# Nanobody replacements against Cmr5

The target is the bacterial CRISPR type III-B/RAMP module-associated protein Cmr5.

Target sequence: MSPESRKAVARKAAIRRWTRVRFGAAGFGVLRLPGGEAIDAGLAALAGGEETIESLLVSLAAPRLKREGVPIPRELFPNANSRLYRLLGRTSGDMAHARYLAWLRQATSFADACASARLTRGKNA

Starting nanobody, numbered sequentially along the chain: EVQLVESGGGLVQTGDSLRLSCAASGSDTSYSYMAWFRQAPGKQRELVARVSSSGNTGYADFAKVRFTISRDTAKQTVYLQMSSLRPEDTAVYYCAVYMSLRYYWGQGTQVTVSS

The predicted pose of the binder on its target:
Amino acid sequence: MSPESRKAVARKAAIRRWTRVRFGAAGFGVLRLPGGEAIDAGLAALAGGEETIESLLVSLAAPRLKREGVPIPRELFPNANSRLYRLLGRTSGDMAHARYLAWLRQATSFADACASARLTRGKNA
Amino acid sequence: EVQLVESGGGLVQTGDSLRLSCAASGSDTSYSYMAWFRQAPGKQRELVARVSSSGNTGYADFAKVRFTISRDTAKQTVYLQMSSLRPEDTAVYYCAVYMSLRYYWGQGTQVTVSS
């Protein structure tokens, strides 16, 4: 097993343990985090290979979500911001840009809530 | 560990309805989603519908009008009501539960819709 393969296995295991310890198995929506149901839906869609608004949102927000400790699959949708824009354009017409920004705001609010919870838990420990 | 027991598949005619059932059991029953996927010969597995623990549903475009997913949380059972079936709905239908950042799969139940 190559060093890169060993690192990938170790990282995946650590992410799973962190999620189970921190958020439980039930997901972020049960914790009532802002945007949690959207992130849950996006992660489930990614695991099922679905291109949806939510899986594209998670794909485009992945760097920030990873920084906050959200376990993000390695296989993401490329060009997710363009794909999301196009998907919203097909369904929302003139409202596509406003809906795009609203979806981005959900991901940002979720990430901020994760960061806030991490800092609070660390200080109270 | 989770066990999934599917039922309700079979051979039907175009225009018929079917109801699929799947009961989940195991030591951990806190599922974020229960779902149905399908796989036709030579095609990739695709979502049909999913339902969250709070009742929020999502459907593939082909299923939005003709199929209804529902969940009995007390029984940890998910149902798929399929109406106006067409030959292109012919596939193996898989029950799935999403927990711990992955799907767990049933063995599948065959649905065959004849012309």

All structures and changes in binding described here are a model's predictions, not measurements.

## Y103L

With Y103L in the nanobody's CDR3, predicted affinity falls. The original Tyr103 lies against Ala44, Ala47 and Gly48 on a target helix, whereas the leucine variant cannot be placed with confidence. Such small residues leave a shallow surface, which a flat ring probably covers better than a branched side chain. The starting design remains the reference.

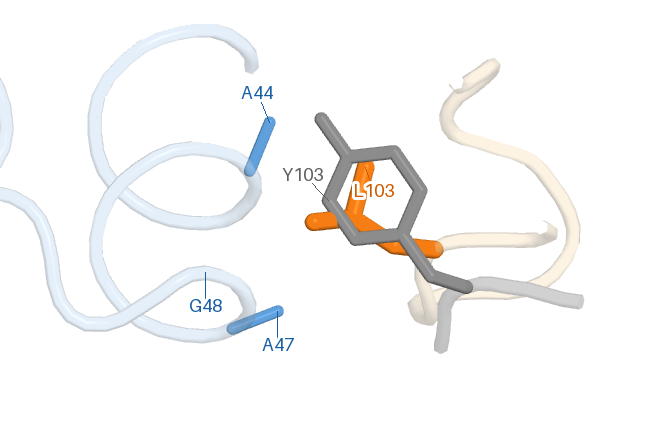
Y103L beside target Ala44, Ala47 and Gly48, with the old side chain in gray, the new one in orange and target residues in blue. The close-ups each come from a single predicted structure, whose polar contacts are dashed; some don't hold up in repeat predictions, and the text doesn't count them.

## Y98M

The modelled interface deteriorates sharply with Y98M. Tyr98, also in CDR3, rests on Leu43, Ala44 and Ala47 of the same target helix, and with methionine the model finds no reliable binding arrangement. Being hydrophobic is apparently not enough here, and the flexible chain may fit poorly. The reference keeps its tyrosine.

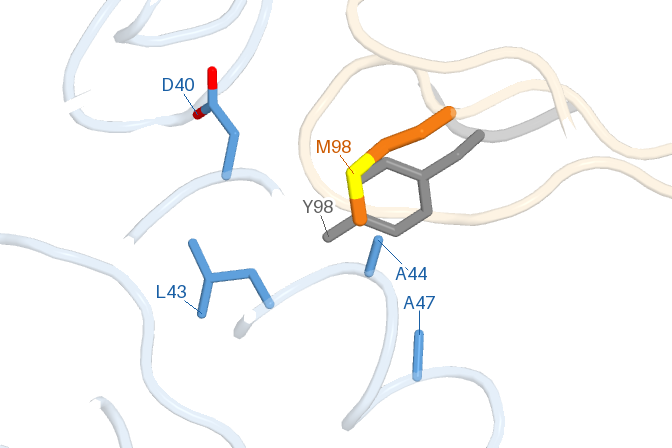
Y98M near target Asp40, Leu43, Ala44 and Ala47.

## L101F

Predicted affinity is higher with L101F. In CDR3, Leu101 touches only the target's Pro71, a loop residue. Phenylalanine keeps that contact and also reaches target Phe28 and Leu43, so the gain plausibly comes from covering more nonpolar surface. This variant becomes the reference.

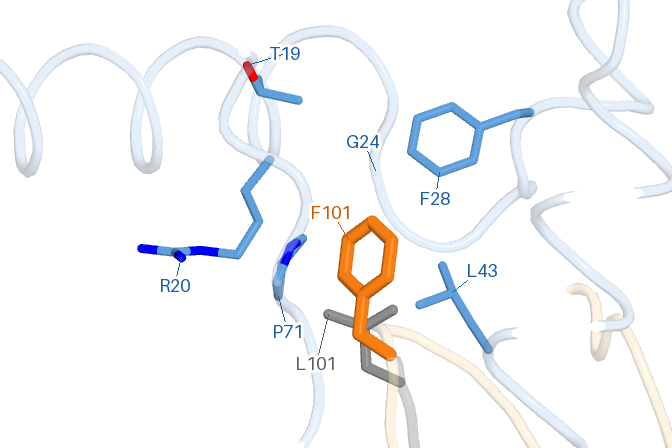
L101F among target residues including Phe28, Leu43 and Pro71.

## Y103P

Y103P makes the nanobody far less likely to bind, by the model. Tyr103 sits on target Ala47 in the reference, but the proline variant has no dependable pose. Proline removes the aromatic face and constrains the backbone at the end of CDR3, and either change could be responsible. It is not carried forward.

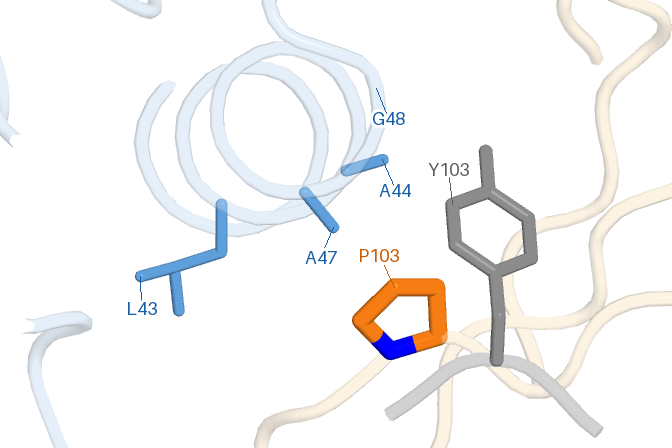
Y103P next to target Leu43, Ala44, Ala47 and Gly48.

## Y103F

Y103F leaves predicted affinity about the same. Phenylalanine retains the tyrosine's contact with target Ala47 and adds Gly48, while the nanobody's Tyr33 loses touch with target Ala41. Set beside the leucine and proline variants, this suggests that the ring matters and its hydroxyl is dispensable. The reference is unchanged.

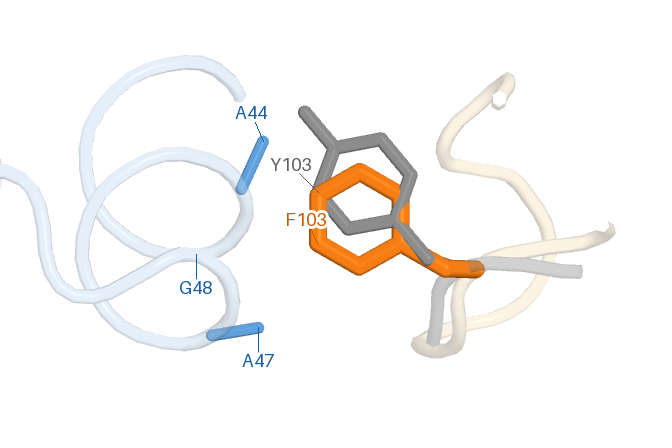
Y103F alongside target Ala44, Ala47 and Gly48.

## Y98W

The modelled interface deteriorates with Y98W. Tryptophan preserves the tyrosine's packing on target Leu43, Ala44 and Ala47 and adds a hydrogen bond to target Asp40. The nanobody also shifts, bringing its framework Leu47 onto target Gly48. These added contacts do not explain the decline, though the movement hints that the larger ring is awkward to accommodate. The reference stands.

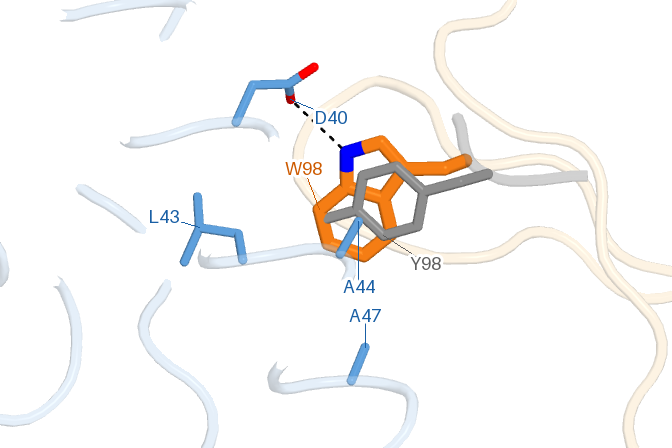
Y98W with target Asp40, Leu43, Ala44 and Ala47.

## Y103R

Predicted affinity drops steeply with Y103R. Where tyrosine lies on target Ala47, arginine leaves the model unsure how the proteins meet. A patch of alanine and glycine offers no side chain to pair with a positive charge, which may make arginine costly to bury. Tyr103 stays.

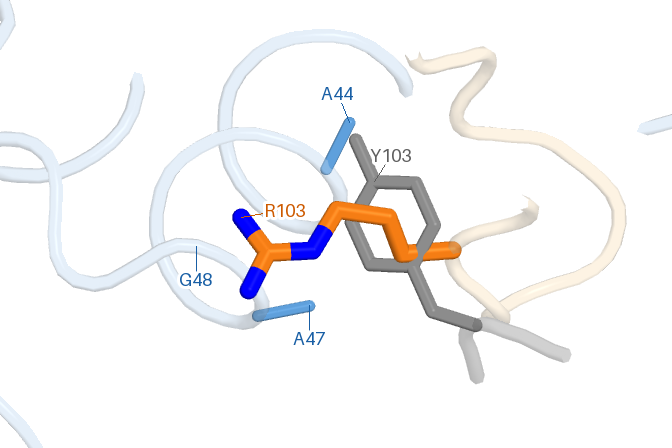
Y103R near target Ala44, Ala47 and Gly48.

## Y33E

With Y33E in CDR1, the design is much less likely to bind, by the model. Tyr33 covers Ala41 and Ala44 on the target helix, and no convincing pose emerges with glutamate. The replacement removes a broad packing surface and would put a negative charge near target Asp40, both plausible penalties. It is set aside.

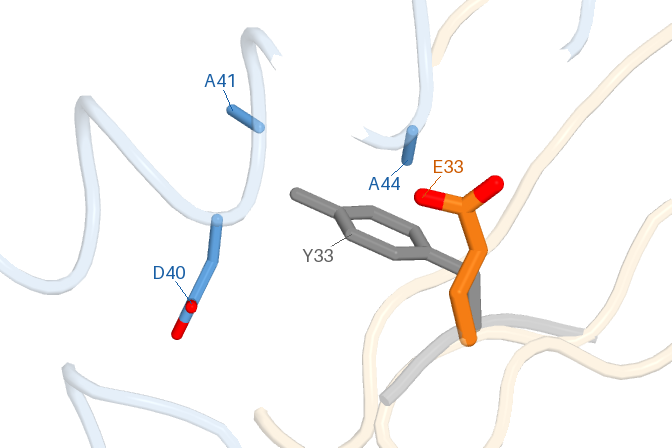
Y33E, with the variant laid onto the earlier design's pose, beside target Asp40, Ala41 and Ala44.

## M99Y

M99Y makes no appreciable difference to predicted affinity. Met99 in CDR3 has no consistent contact with the target in the reference, while tyrosine reaches Ala25 in a target loop. Touching this small side chain seems to be worth little, and methionine is retained.

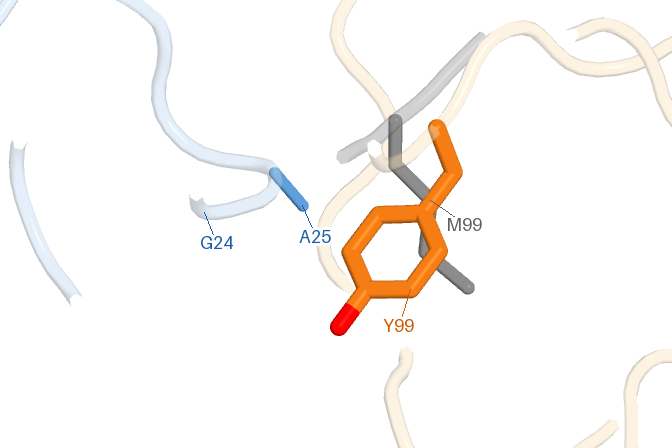
M99Y close to target Gly24 and Ala25.

## Y103K

A large fall in predicted affinity follows Y103K. The tyrosine's packing on target Ala47 gives way to a complex the model cannot resolve with confidence. As with arginine, a flexible, charged side chain appears to be a poor substitute for a ring on this nonpolar surface. The reference does not change.

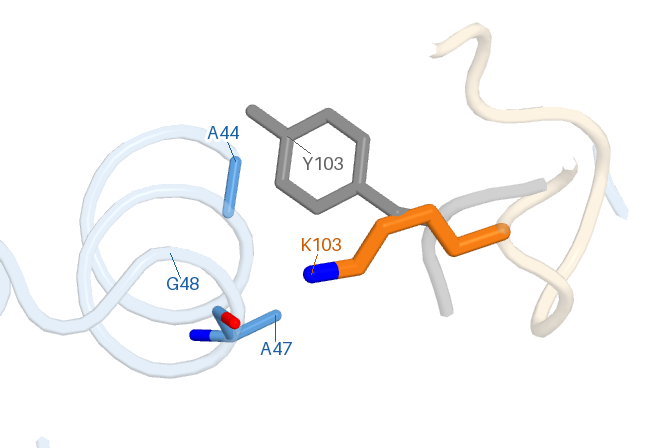
Y103K, with the variant overlaid on the earlier design's pose, near target Ala44, Ala47 and Gly48.

## Y33F

The modelled interface holds steady with Y33F. Phenylalanine packs on target Ala41 and Ala44 as tyrosine does, and touches Asp40 as well. Together with the glutamate variant, this points to the ring as the useful part of the nanobody's Tyr33. With no clear gain, the reference keeps tyrosine.

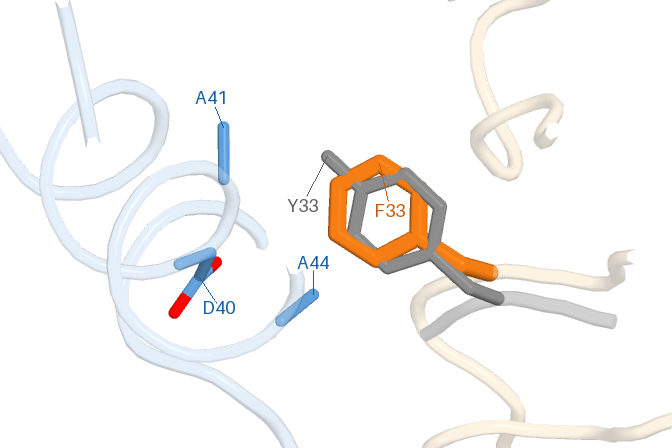
Y33F against target Asp40, Ala41 and Ala44.

## Y98I

Predicted affinity is much lower with Y98I. Tyrosine spans target Leu43, Ala44 and Ala47, whereas the isoleucine variant settles into no trustworthy pose. Isoleucine branches right next to the backbone, which might crowd this site or alter the shape of CDR3, but an uncertain structure cannot confirm either idea. The replacement is dropped.

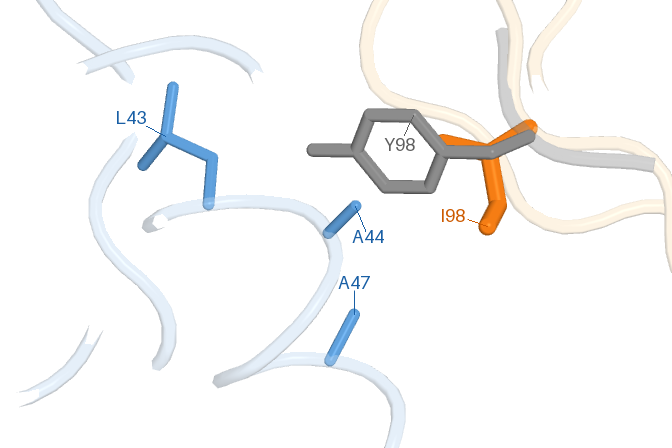
Y98I, with the variant placed on the earlier design's pose, beside target Leu43, Ala44 and Ala47.

## Y98L

The modelled interface improves with Y98L. Of the tyrosine's contacts with target Leu43, Ala44 and Ala47, leucine keeps only Ala44. Elsewhere, Arg50 in the nanobody's CDR2 gains packing against target Glu50, its salt-bridge partner from the starting design.

The reduced contact at position 98 does not itself account for the gain. Leucine may let the rest of the nanobody sit more comfortably, but since methionine and isoleucine fare so badly, exact shape seems to matter more than size alone. This variant, which also carries Phe101, is the new reference.

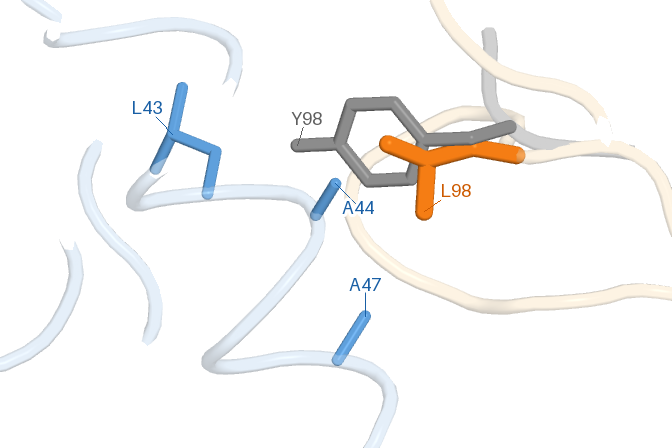
Y98L with target Leu43, Ala44 and Ala47.

## S100L

Predicted affinity is essentially unchanged by S100L. Ser100 in CDR3 only grazes target Phe23 and Gly24, and leucine just brushes Gly24 and Pro71. The nanobody's Phe101 trades target Leu43 for Ile72 and Pro73, and its Tyr103 gains a hydrogen bond to the backbone of target Ala44. The side chain at position 100 appears peripheral, and these adjustments bring no net benefit, so serine stays.

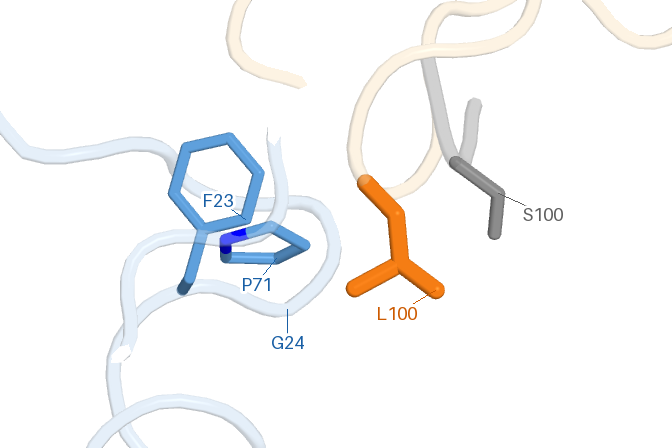
S100L near target Phe23, Gly24 and Pro71.

## Y103K with Leu98 in place

On the reference containing Leu98, Y103K again makes the modelled interface deteriorate severely. Tyr103 here covers target Ala47 and Gly48, and with lysine the nanobody's placement is once more uncertain. The repeat suggests that the mismatch is local and is not relieved by the change at position 98. Tyrosine is kept.

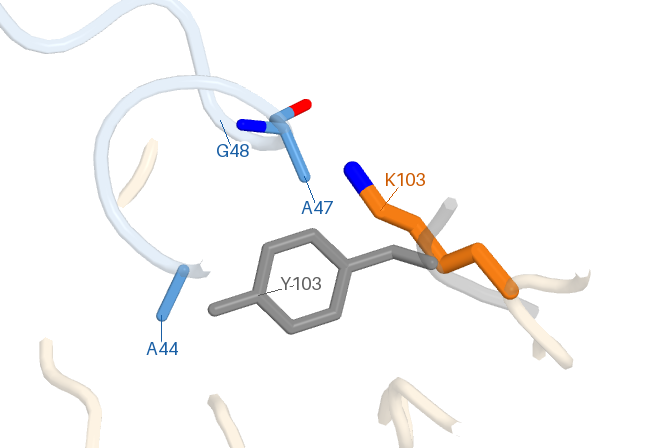
Y103K, with the variant superimposed on the earlier design's pose, next to target Ala44, Ala47 and Gly48.

## F101I

Predicted affinity rises with F101I. Phenylalanine contacts target Leu43 and Pro71, while isoleucine gives up Leu43 and lies along the target loop of Pro71, Ile72 and Pro73. Hydrogen bonds also appear from the nanobody's Asp28 to the backbone of target Ala25, and from its Tyr103 to the backbone of target Ala44.

Isoleucine may suit this nonpolar loop while letting its neighbours settle closer. S100L produces similar loop contacts and the same Tyr103 bond without a gain, however, so those features are probably not the whole explanation. The Ile101 variant takes over as the reference.

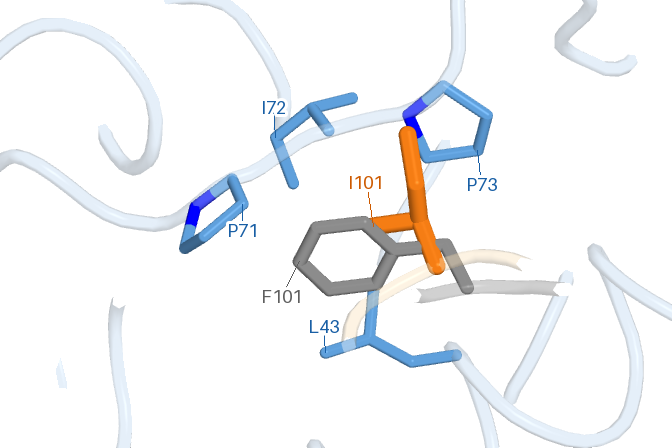
F101I among target Leu43, Pro71, Ile72 and Pro73.

## D28S

D28S in CDR1 sends predicted affinity sharply lower. Asp28 packs on target Ala25 and hydrogen-bonds to its backbone, whereas serine makes no lasting contact. The pose shifts, and other nanobody residues let go of the same target loop: Ser32 loses its hydrogen bond to the Ala25 backbone, Met99 its packing on Ala25, and Ser100 its backbone hydrogen bond with Gly24. Aspartate thus seems to anchor a network that the shorter, neutral serine cannot maintain. The reference keeps Asp28.

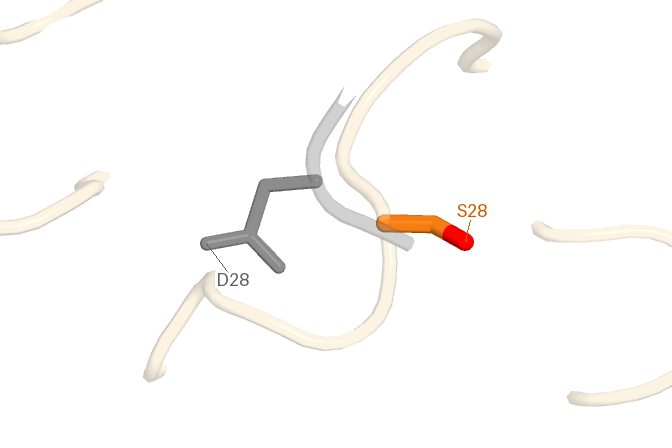
D28S, with the old binder laid onto the new pose and no target residue close enough to be drawn.

## The resulting design

The best design overall carries Y98L and L101I, the latter reached by way of phenylalanine. Its predicted affinity is far higher than that of the starting nanobody, and the model is confident in its interface.

Final sequence: EVQLVESGGGLVQTGDSLRLSCAASGSDTSYSYMAWFRQAPGKQRELVARVSSSGNTGYADFAKVRFTISRDTAKQTVYLQMSSLRPEDTAVYYCAVLMSIRYYWGQGTQVTVSS

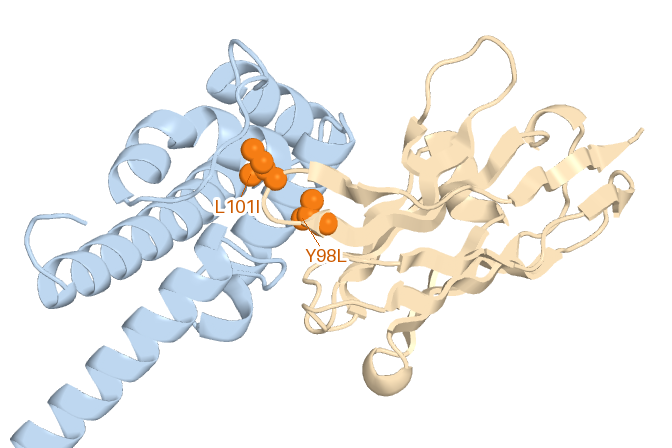
The whole final complex, with the target in pale blue, the nanobody in pale orange and side chains that differ from the start as orange spheres.

## What the predictions favor against Cmr5

The predictions favor flat rings over the target helix around Ala41, Ala44, Ala47 and Gly48. Tyrosine and phenylalanine serve about equally at nanobody positions 33 and 103. Avoid glutamate at 33, and lysine, arginine, proline or, less severely, leucine at 103. Between these rings, position 98 is selective about shape: leucine does best and tyrosine is workable, while tryptophan is poorer and methionine and isoleucine much poorer.

Beside the helix, the model prefers a hydrophobic side chain at nanobody position 101, with isoleucine on the target's Pro71 to Pro73 loop the best of those tried. The target's Gly24 and Ala25 offer backbone hydrogen bonds to the nanobody's Asp28, Ser32 and Ser100, and Asp28 should not be shortened to serine. The bulkier replacements tried at 99 and 100 add no predicted benefit.

The final model also pairs nanobody Arg50 with target Glu50 and nanobody Asn56 with target Glu37, while framework Phe37 and Leu47 rest on target Gly48 and Glu50, respectively. No variant tests these positions, so keeping them is a reasonable default, though their individual worth is unknown.